Fitting a nanobody to an acidic, partly oily site on a PRC-barrel protein

A surface that sets carboxylates beside oily side chains asks two things of a binder. The charges need partners to replace the water they lose, while the nonpolar groups need a close-fitting cover. This was the problem posed by a site on a PRC-barrel domain-containing protein from Methanosarcina, where aspartates lie near proline, valine and tyrosine side chains. All structures and binding effects described here were inferred by computation, and none was observed in an experiment.

The target sequence, possibly one domain of the protein: MANRDNPDFLSASTIKGDKVVNREGEDLGKIEELMIDLHDGRIGYVVLSFGGFLGLGDKLFAIPWQAFKLRTHEHAFLLDIPKETLEKAEGFDKDNWPVTSHEWLSTVYGYYGYQPYWQTGVPEEAESQRMARTRGTSSERENPDFLSADTLKGDKVVNADGEDIGKIEEFMIDLTDGRIAYVVLSFGGFLGLGDKLFGIPWQAFTLMPHEHVFLLDVPKDVLEKAEGFDKNNWPVTNREWLATMYSYYGYQPYWQTQRIESRPGNI

The starting nanobody: DVQLQASGGGSVQAGGSLRLSCVASQNISSFQSVGWYRQVPGSQRERVALILGDVASYAGSVEGRFTISRDNAKNSIYLQMNNLKPEDSAVYYCRAYRGQIYWGQGTQVTVSS

Predicted starting complex, target first:
Amino acid sequence: MANRDNPDFLSASTIKGDKVVNREGEDLGKIEELMIDLHDGRIGYVVLSFGGFLGLGDKLFAIPWQAFKLRTHEHAFLLDIPKETLEKAEGFDKDNWPVTSHEWLSTVYGYYGYQPYWQTGVPEEAESQRMARTRGTSSERENPDFLSADTLKGDKVVNADGEDIGKIEEFMIDLTDGRIAYVVLSFGGFLGLGDKLFGIPWQAFTLMPHEHVFLLDVPKDVLEKAEGFDKNNWPVTNREWLATMYSYYGYQPYWQTQRIESRPGNI
Amino acid sequence: DVQLQASGGGSVQAGGSLRLSCVASQNISSFQSVGWYRQVPGSQRERVALILGDVASYAGSVEGRFTISRDNAKNSIYLQMNNLKPEDSAVYYCRAYRGQIYWGQGTQVTVSS
């Protein structure tokens, strides 16, 4: 019997601000930001706020997602490390964030004893074709690898025909591995009245992060006719619903894209 | 480099049928969407039909008369056009999307009354 009191999925907005404790019950601070790896559609690292005196001078720490486990029921996460580990760690200030890169993040992962997530999987051949198309213009090769979920929220969504089809509303996170289970598109909001929401696979977007634009090649009238869901009545997120939604957009679910071969007869 | 070669256009009497074909130089399952657009001189291209994933969508003016399909094994996209009307006369372009739009050369369809 499935335990439905333990959510497998939470929105980025719900996770932000959650309390962090260790196994001994010590207060390790709170989740300040979720940094999204734009290439993989997953949390690259969590920014933890710890050690400040009330309202003054908290230090920030980059922590691998794998280090956290959800403590159900209380909007809390377990980070099973001694408090001294954070006290000794090289943190950073809100006003002086490190330059983020896979090289830097490898040192973060190594400090906490984890292998980086991009080194443990076998890259799928179609992955480069499914990644958001980000170049073809005079943009520099040094695109940011990571942006916060808050930075990405509110970004404009257009289709390839140039129609405005809404904005990024939210990210739903699979708590098991920190992957984006789906992106929530807000379409049709008019005078603050009832936007329709749609769940969209991360892979369906082409990202232009410097322009704050996501491309999604869906005709506007298709979204106008679709039911979507209501801000006040979100669907229950589960693998059956996700698989149906992924299939609608022509994708395998994200939990299957890292497998060597998904169907024996597909040669 | 993506190339799309459209064919199957021609002249037909109103009420007739045509089948358009488009052959892609790359695996069409790698595209996020594939479809057909049409253009009358002096107007913008307009969507006729689009396959997004496994779901087809149609412009209202052709719904019920046109059927889009694809054959991944042949790298081909088809448009079956039935009960053609003079207003369906246009240059028809196949279109594929993968981070950007790719257009075929177009094939002329002329429907006479």

Residues are numbered sequentially along each chain, without an antibody numbering scheme. In the starting model, the nanobody's CDR1 made hydrogen bonds, CDR2 supplied nonpolar packing, and CDR3 and the framework met the target's acids. A script chose the mutations, and each design was built on and compared with the best design so far.

The first design was G53L/R98Y. The nanobody's Gly53, in CDR2, lay lightly against the target's Tyr248, Tyr249 and Gly250, while Arg98 in CDR3 had no lasting contact. The pair was predicted to be severely damaging, and no reliable binding pose emerged. Leucine may have crowded a spot suited to glycine, although the tyrosine could also have contributed.

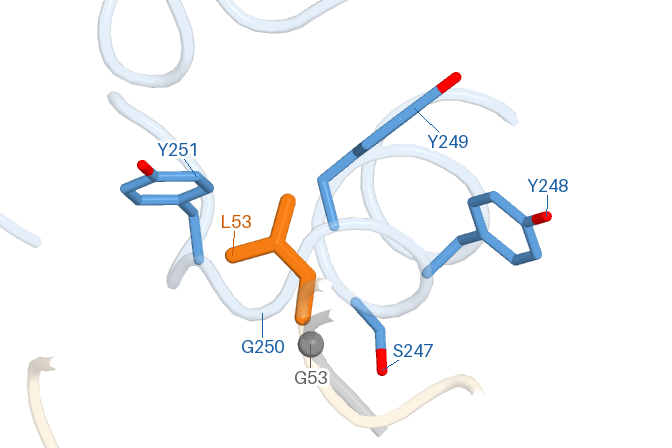
G53L laid onto the earlier pose near target residues Ser247 to Tyr251, with the old side chain in gray, the new one in orange and the target in blue. Here and below, any dashes link polar atoms that lie close in one sampled model; only those that persist from model to model count as bonds in the text.

R95E/Y97K altered CDR3. Arg95 had formed salt bridges with the target's Asp161 and Asp217, and Tyr97 had rested against Ala160 and Asp217 while hydrogen bonding to Thr206. This design was expected to hurt binding badly and could not be placed on the target with confidence. Glutamate would put a negative charge among acids, and lysine would give up a flat packing surface, so either mutation offered a plausible cause.

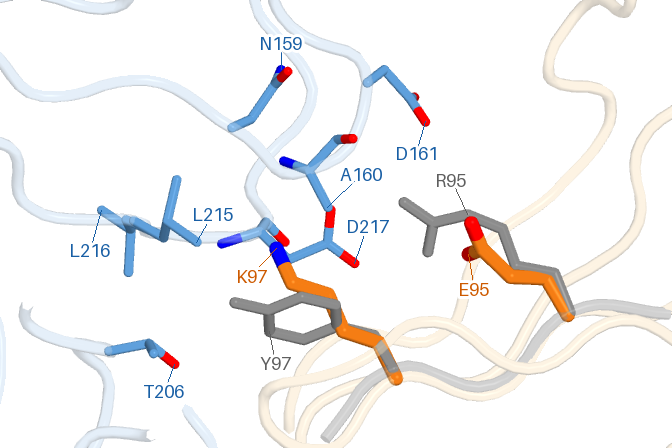
R95E/Y97K laid onto the earlier pose, with target residues including Ala160, Asp161, Thr206 and Asp217.

In S57G/R98F, the mutations fell on CDR2's Ser57, which grazed the target's Pro219 and Val222, and on the unengaged Arg98. They were predicted to be tolerated, with essentially no change, and were not kept. Gly57 still brushed Val222, and Phe98 settled against the target's Ser128, Gln129 and Ala132. That new packing brought no net gain, but it showed that position 98 could accept a ring, adding to the suspicion on G53L.

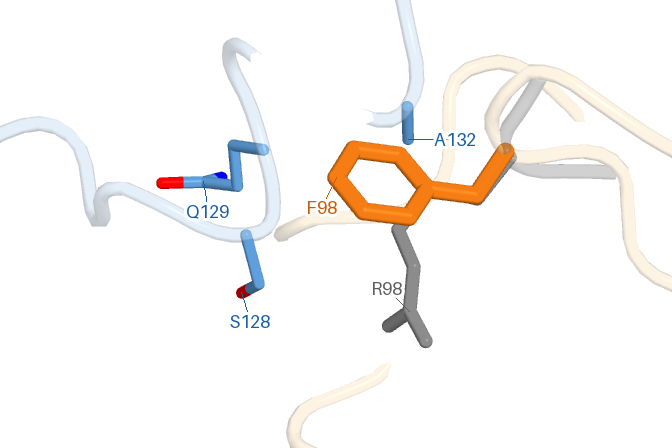
R98F with target residues Ser128, Gln129 and Ala132.

S33G/R98G replaced the same arginine along with Ser33, a CDR1 residue hydrogen bonded to the target's Asp217. The predicted damage was large, and the complex had no dependable pose. Losing a hydroxyl beside a carboxylate was a likely cost. The glycines may also have loosened their loops, making a binding shape harder to hold.

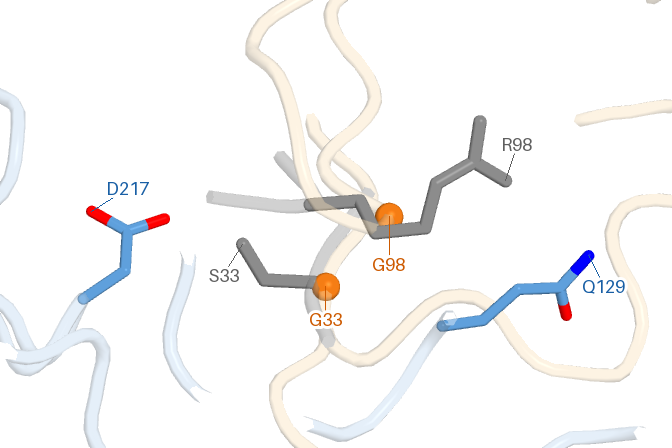
S33G/R98G laid onto the earlier pose, with target residues Gln129 and Asp217.

Next came L52W/R95M. Leu52 in CDR2 had nestled against the target's Val218 and Tyr249, and Arg95 had paired with Asp161 and Asp217. Binding was expected to suffer greatly, with no convincing arrangement of the two proteins. Methionine is long and flexible like arginine but cannot balance an acid's charge. That loss could have been enough, leaving the fit of tryptophan unresolved.

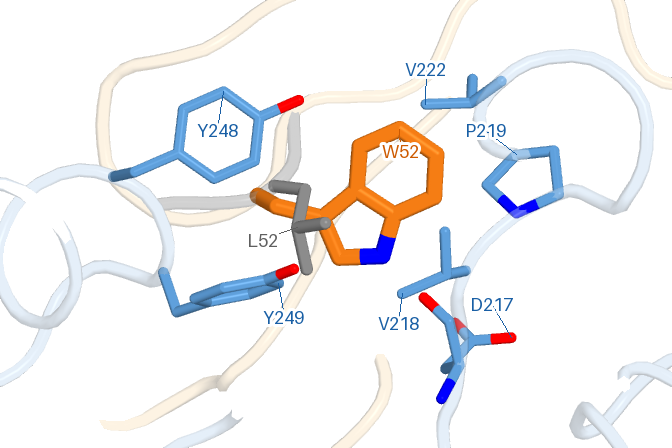
L52W laid onto the earlier pose, with target residues including Val218, Pro219 and Tyr249.

Y97R/G99H exchanged Tyr97, with its contacts to the target's Ala160, Thr206 and Asp217, and the nearby Gly99, which only skimmed Thr206. The combination was predicted to be damaging, and the nanobody shifted. Arg97 formed a salt bridge with Asp217 and a hydrogen bond with Tyr251, while His99 leaned on the target's Glu125 and Glu127.

In CDR1, the nanobody's Gln32 lost its hydrogen bonds to the target's Gln203 backbone and Tyr251, instead bonding to the Tyr249 backbone and lying against Gly250 and Tyr251. Ser33 also let go of Asp217. The new charge pair apparently did not repay the disturbance.

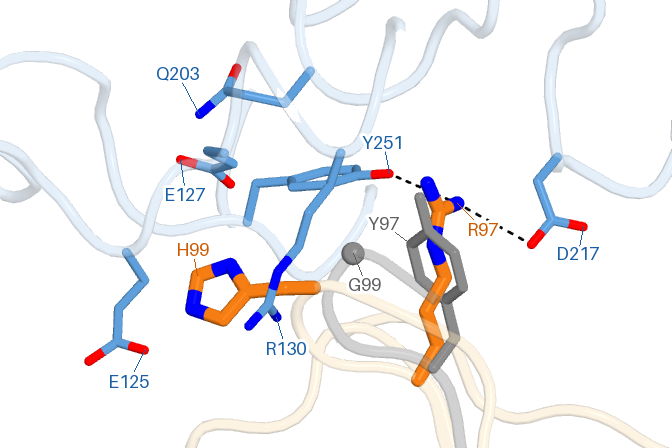
Y97R/G99H with the old binder laid onto the new pose, showing target residues including Glu125, Glu127, Asp217 and Tyr251.

Q32W/R95L replaced polar side chains with hydrophobic ones. Gln32 had hydrogen bonded to Tyr251 and to the backbone of Gln203 and Ala204, a helical stretch of the target, while Arg95 had held its aspartates. This was expected to hurt severely, and no trustworthy pose was found. Tryptophan cannot reproduce an amide's hydrogen bonding, and leucine offers nothing to a carboxylate, so polar groups may have been left unsatisfied at both places.

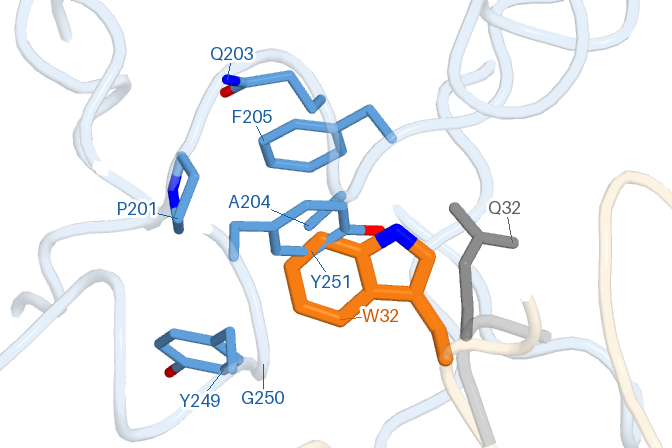
Q32W laid onto the earlier pose, with target residues including Gln203, Ala204 and Tyr251.

With V55I/I101V, one branched side chain grew and another shrank. Val55 in CDR2 had sat against the target's Tyr248, and Ile101 in CDR3 against Ala160. The exchange was predicted to be advantageous, and it became the best design so far. Ile55 kept Tyr248 and also reached Val222, while Val101 retained only a faint contact with Ala160. The extra carbon at position 55 probably improved the packing against these helical residues, although neither mutation was tried alone.

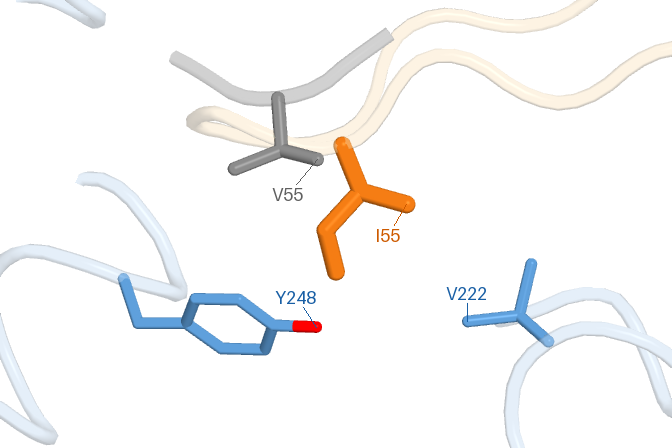
V55I with target residues Val222 and Tyr248.

On that new background, Q32E/Q100Y changed Gln32, still bonded to the target's Gln203 backbone and Tyr251, and CDR3's Gln100, which lightly met Arg135. The design was predicted to be highly damaging and yielded no credible pose. Glutamate has nearly the shape of glutamine but cannot donate a hydrogen bond to a backbone carbonyl, and it adds negative charge near an acidic site. That was a reasonable explanation, though Tyr100 could not be excluded.

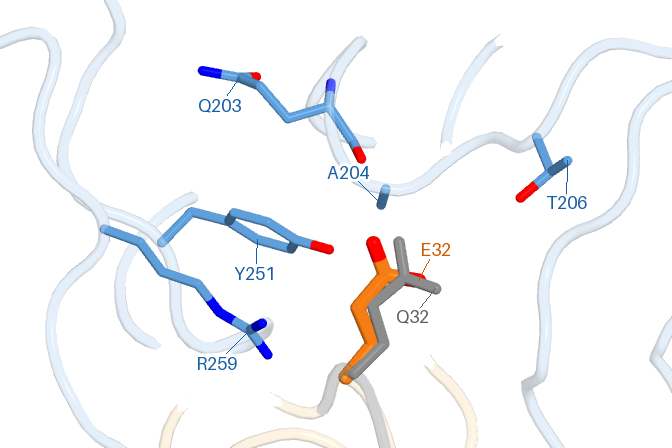
Q32E laid onto the earlier pose, with target residues including Gln203, Ala204 and Tyr251.

S30T/L50I involved Ser30 in CDR1, which had no regular partner, and Leu50 in CDR2, which covered the target's Pro219. These mutations were predicted to be tolerated, making no real difference, and were not carried forward. Thr30 just reached the target's Gln129, and Ile50 covered the proline as leucine had. The proline's nonpolar ring seemed to accept either branching pattern.

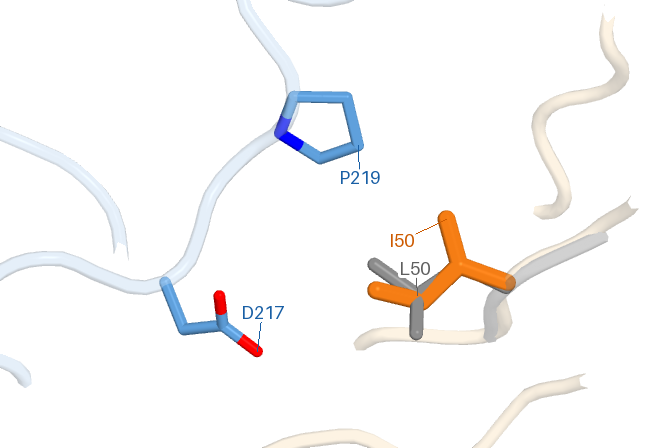
L50I with target residues Asp217 and Pro219.

S57T/V101A acted at the margins, where the nanobody's Ser57 grazed the target's Pro219 and Val222, and Val101 grazed Ala160. It was expected to hurt a great deal. The nanobody took a different pose, with Thr57 faintly contacting the target's Arg135 and Ala101 faintly contacting Glu163. The light original contacts did not explain so large an effect.

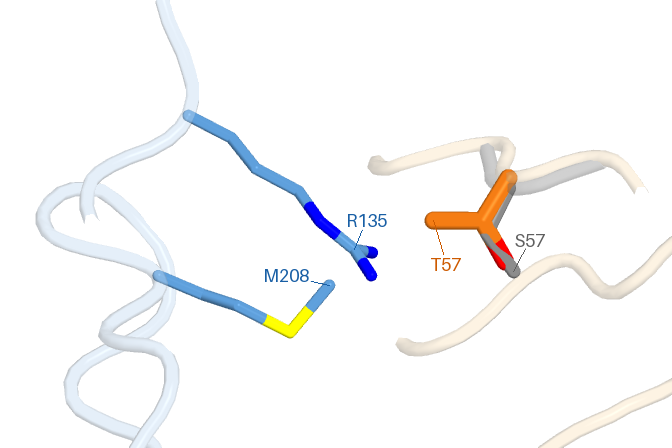
S57T with the old binder laid onto the new pose, showing target residues Arg135 and Met208.

S29D/L50E introduced acids in place of CDR1's Ser29, which had no consistent contact, and Leu50, the cover for the target's Pro219. Heavy damage was predicted, and the pose became uncertain. Unlike isoleucine, glutamate would press a charge against the proline and close to Asp217. Repulsion and lost packing were plausible causes, perhaps compounded by Asp29.

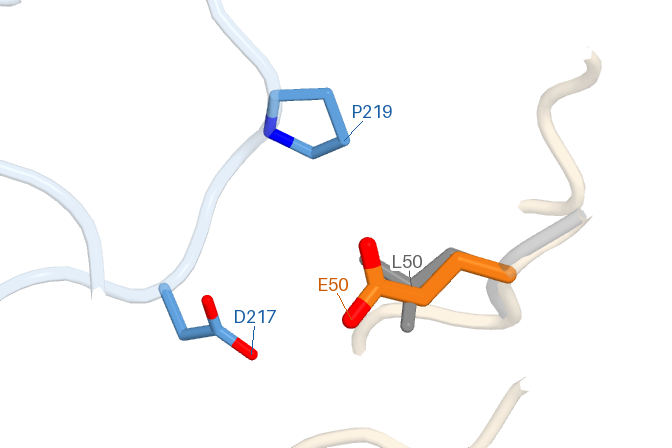
L50E laid onto the earlier pose, with target residues Asp217 and Pro219.

D54W/S57Y placed aromatic rings in CDR2. Asp54 had made a backbone-to-backbone hydrogen bond with the target's Tyr248, and Ser57 had lain at the edge of Pro219 and Val222. The pair was expected to hurt binding. Trp54 rested on the target's Gly250 and Tyr251, while Tyr57 met Val222 and hydrogen bonded to the Tyr248 backbone. Position 54 no longer made its backbone bond, suggesting that the rings were accommodated at the expense of the loop's original fit.

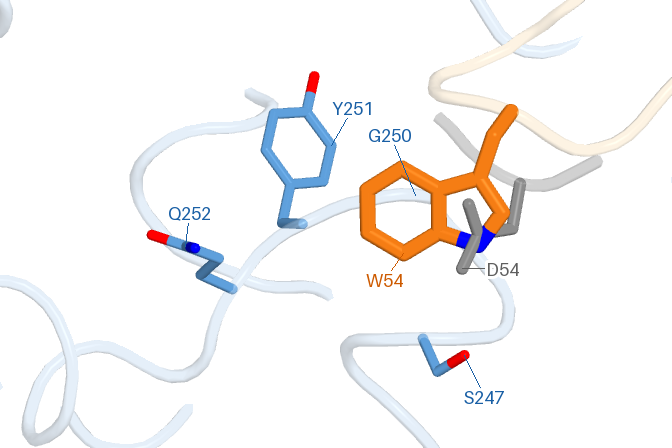
D54W with the old binder laid onto the new pose, showing target residues Ser247, Gly250, Tyr251 and Gln252.

R95N/Y97N substituted small amides for Arg95, the partner of the target's Asp161 and Asp217, and for Tyr97, which lay across Ala160 and Asp217 and bonded to Thr206. The result was predicted to be very damaging, without a well-defined pose. Asparagine lacks the reach and charge of arginine and the broad face of tyrosine. Every replacement of Arg95 had now fared badly, though always alongside another mutation.

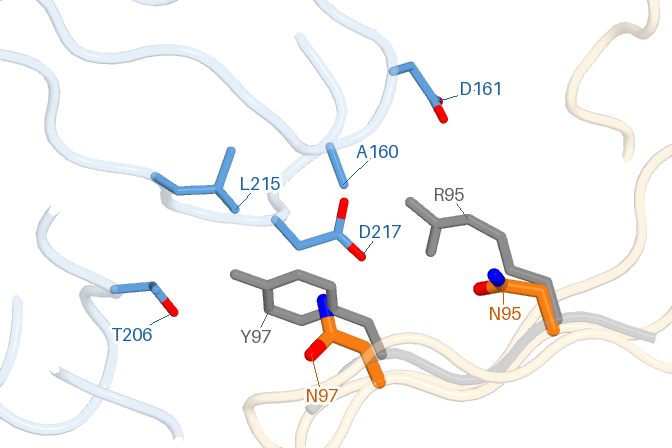
R95N/Y97N laid onto the earlier pose, with target residues Ala160, Asp161, Thr206, Leu215 and Asp217.

D54Q/Y97F revisited Asp54, with its backbone bond to the target's Tyr248, and Tyr97, with its ring on Ala160 and Asp217 and its hydrogen bond to Thr206. It was expected to help, and it became the best design so far. Gln54 preserved the backbone bond, added a hydrogen bond to the target's Ser247, and lay against Ser247 and Tyr248. The neighbouring Ile55 now also reached Tyr249.

Phe97 gave up the Thr206 bond but kept the ring's packing and extended it to Leu215 on a target strand. The ring therefore seemed to matter more than the hydroxyl. Removing a negative charge may have helped too, but the credit could not be divided between the mutations.

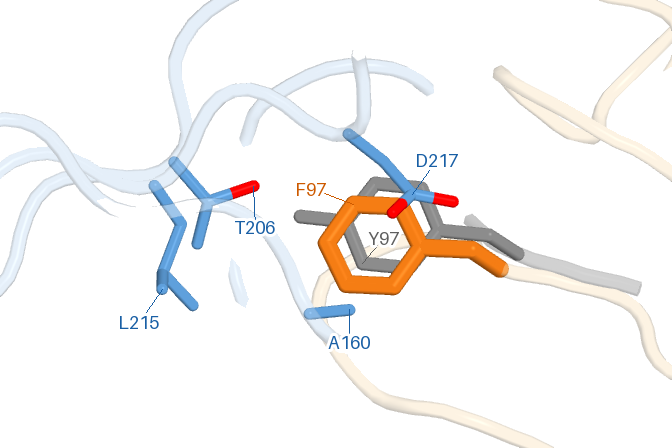
Y97F with target residues Ala160, Thr206, Leu215 and Asp217.

G53L/R98G was built on this updated design, in which Gly53 lightly touched the target's Tyr248 to Gly250 and Arg98 brushed Ala132. It was predicted to be strongly damaging. Leu53 pressed against Tyr249 and Tyr251, and Gly98 stayed near Ala132. However, the nanobody's Leu52 lost Tyr249, and Gln54 lost its packing and hydrogen bond with Ser247. The leucine appeared to displace its neighbours, consistent with the earlier G53L design, though a cost from R98G remained possible.

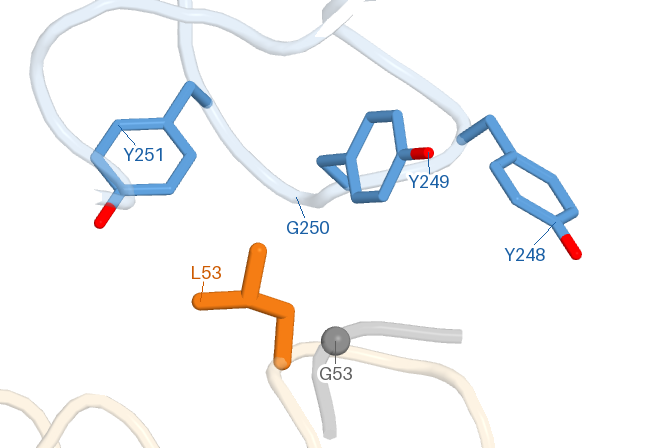
G53L with target residues Tyr248, Tyr249, Gly250 and Tyr251.

L52Y/A56I enlarged CDR2's Leu52, which sat against the target's Val218 and Tyr249, and Ala56, which had no persistent contact. This was predicted to be advantageous, and the design was kept. Tyr52 retained the leucine's partners, spread onto Asp217 and Tyr251, and hydrogen bonded to Tyr251 and the Ala204 backbone. Elsewhere, the nanobody's framework Arg47 gained salt bridges with the target's Asp161 and Glu163. Ile56 remained unengaged, so the tyrosine, which combines a packing face with a polar tip, was the likelier source of the gain. An indirect effect of Ile56 was not ruled out.

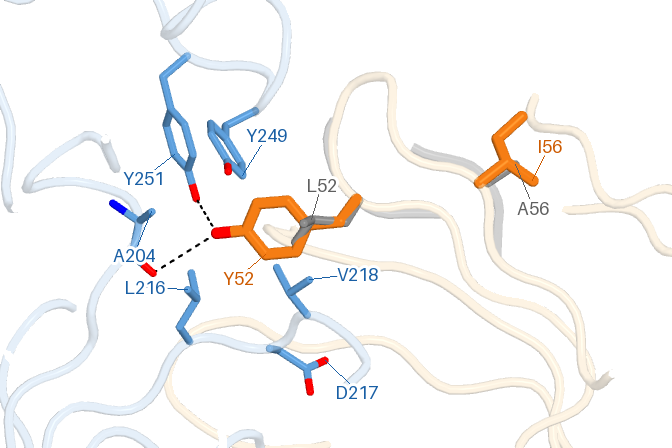
L52Y/A56I with target residues Ala204, Leu216, Asp217, Val218, Tyr249 and Tyr251.

That design was the best overall, carrying L52Y/D54Q/V55I/A56I/Y97F/I101V. Its interface was modelled with confidence, and it was expected to bind far better than the starting nanobody.

The final sequence: DVQLQASGGGSVQAGGSLRLSCVASQNISSFQSVGWYRQVPGSQRERVALIYGQIISYAGSVEGRFTISRDNAKNSIYLQMNNLKPEDSAVYYCRAFRGQVYWGQGTQVTVSS

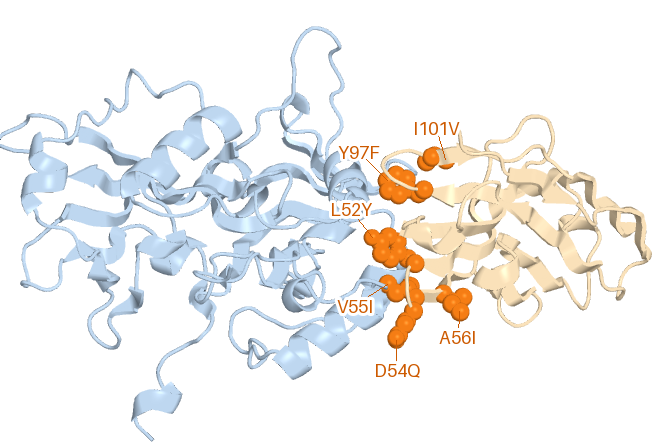
The whole final complex, with the target in pale blue, the nanobody in pale orange and the side chains that differ from the start as orange spheres.

For this target, the predictions favored positive charge and hydrogen bond donors facing the acidic loops. The nanobody's Arg95 paired with the target's Asp161 and Asp217, and Arg47 with Asp161, Glu163 and Asp221. Ser33 bonded to Asp217 and framework Tyr37 to Asp161, while Gln32 offered a neutral amide to Tyr251 and the backbone of Gln203 and Ala204.

Around those polar contacts, they favored closely fitted side chains on the nanobody: leucine or isoleucine at 50 over the target's Pro219, tyrosine at 52 against Val218, Tyr249 and Tyr251, glutamine at 54 beside Ser247, isoleucine at 55 against Val222 and Tyr248, and phenylalanine at 97 on Ala160 and Leu215. With the caution that all mutations came in pairs, they argued against replacing Arg95 or Ser33, putting acids at 32 or 50, removing the ring at 97, and adding bulk at 53 or large rings at 54 and 57 together. New contacts tended to be favored when they extended the existing interface without displacing it.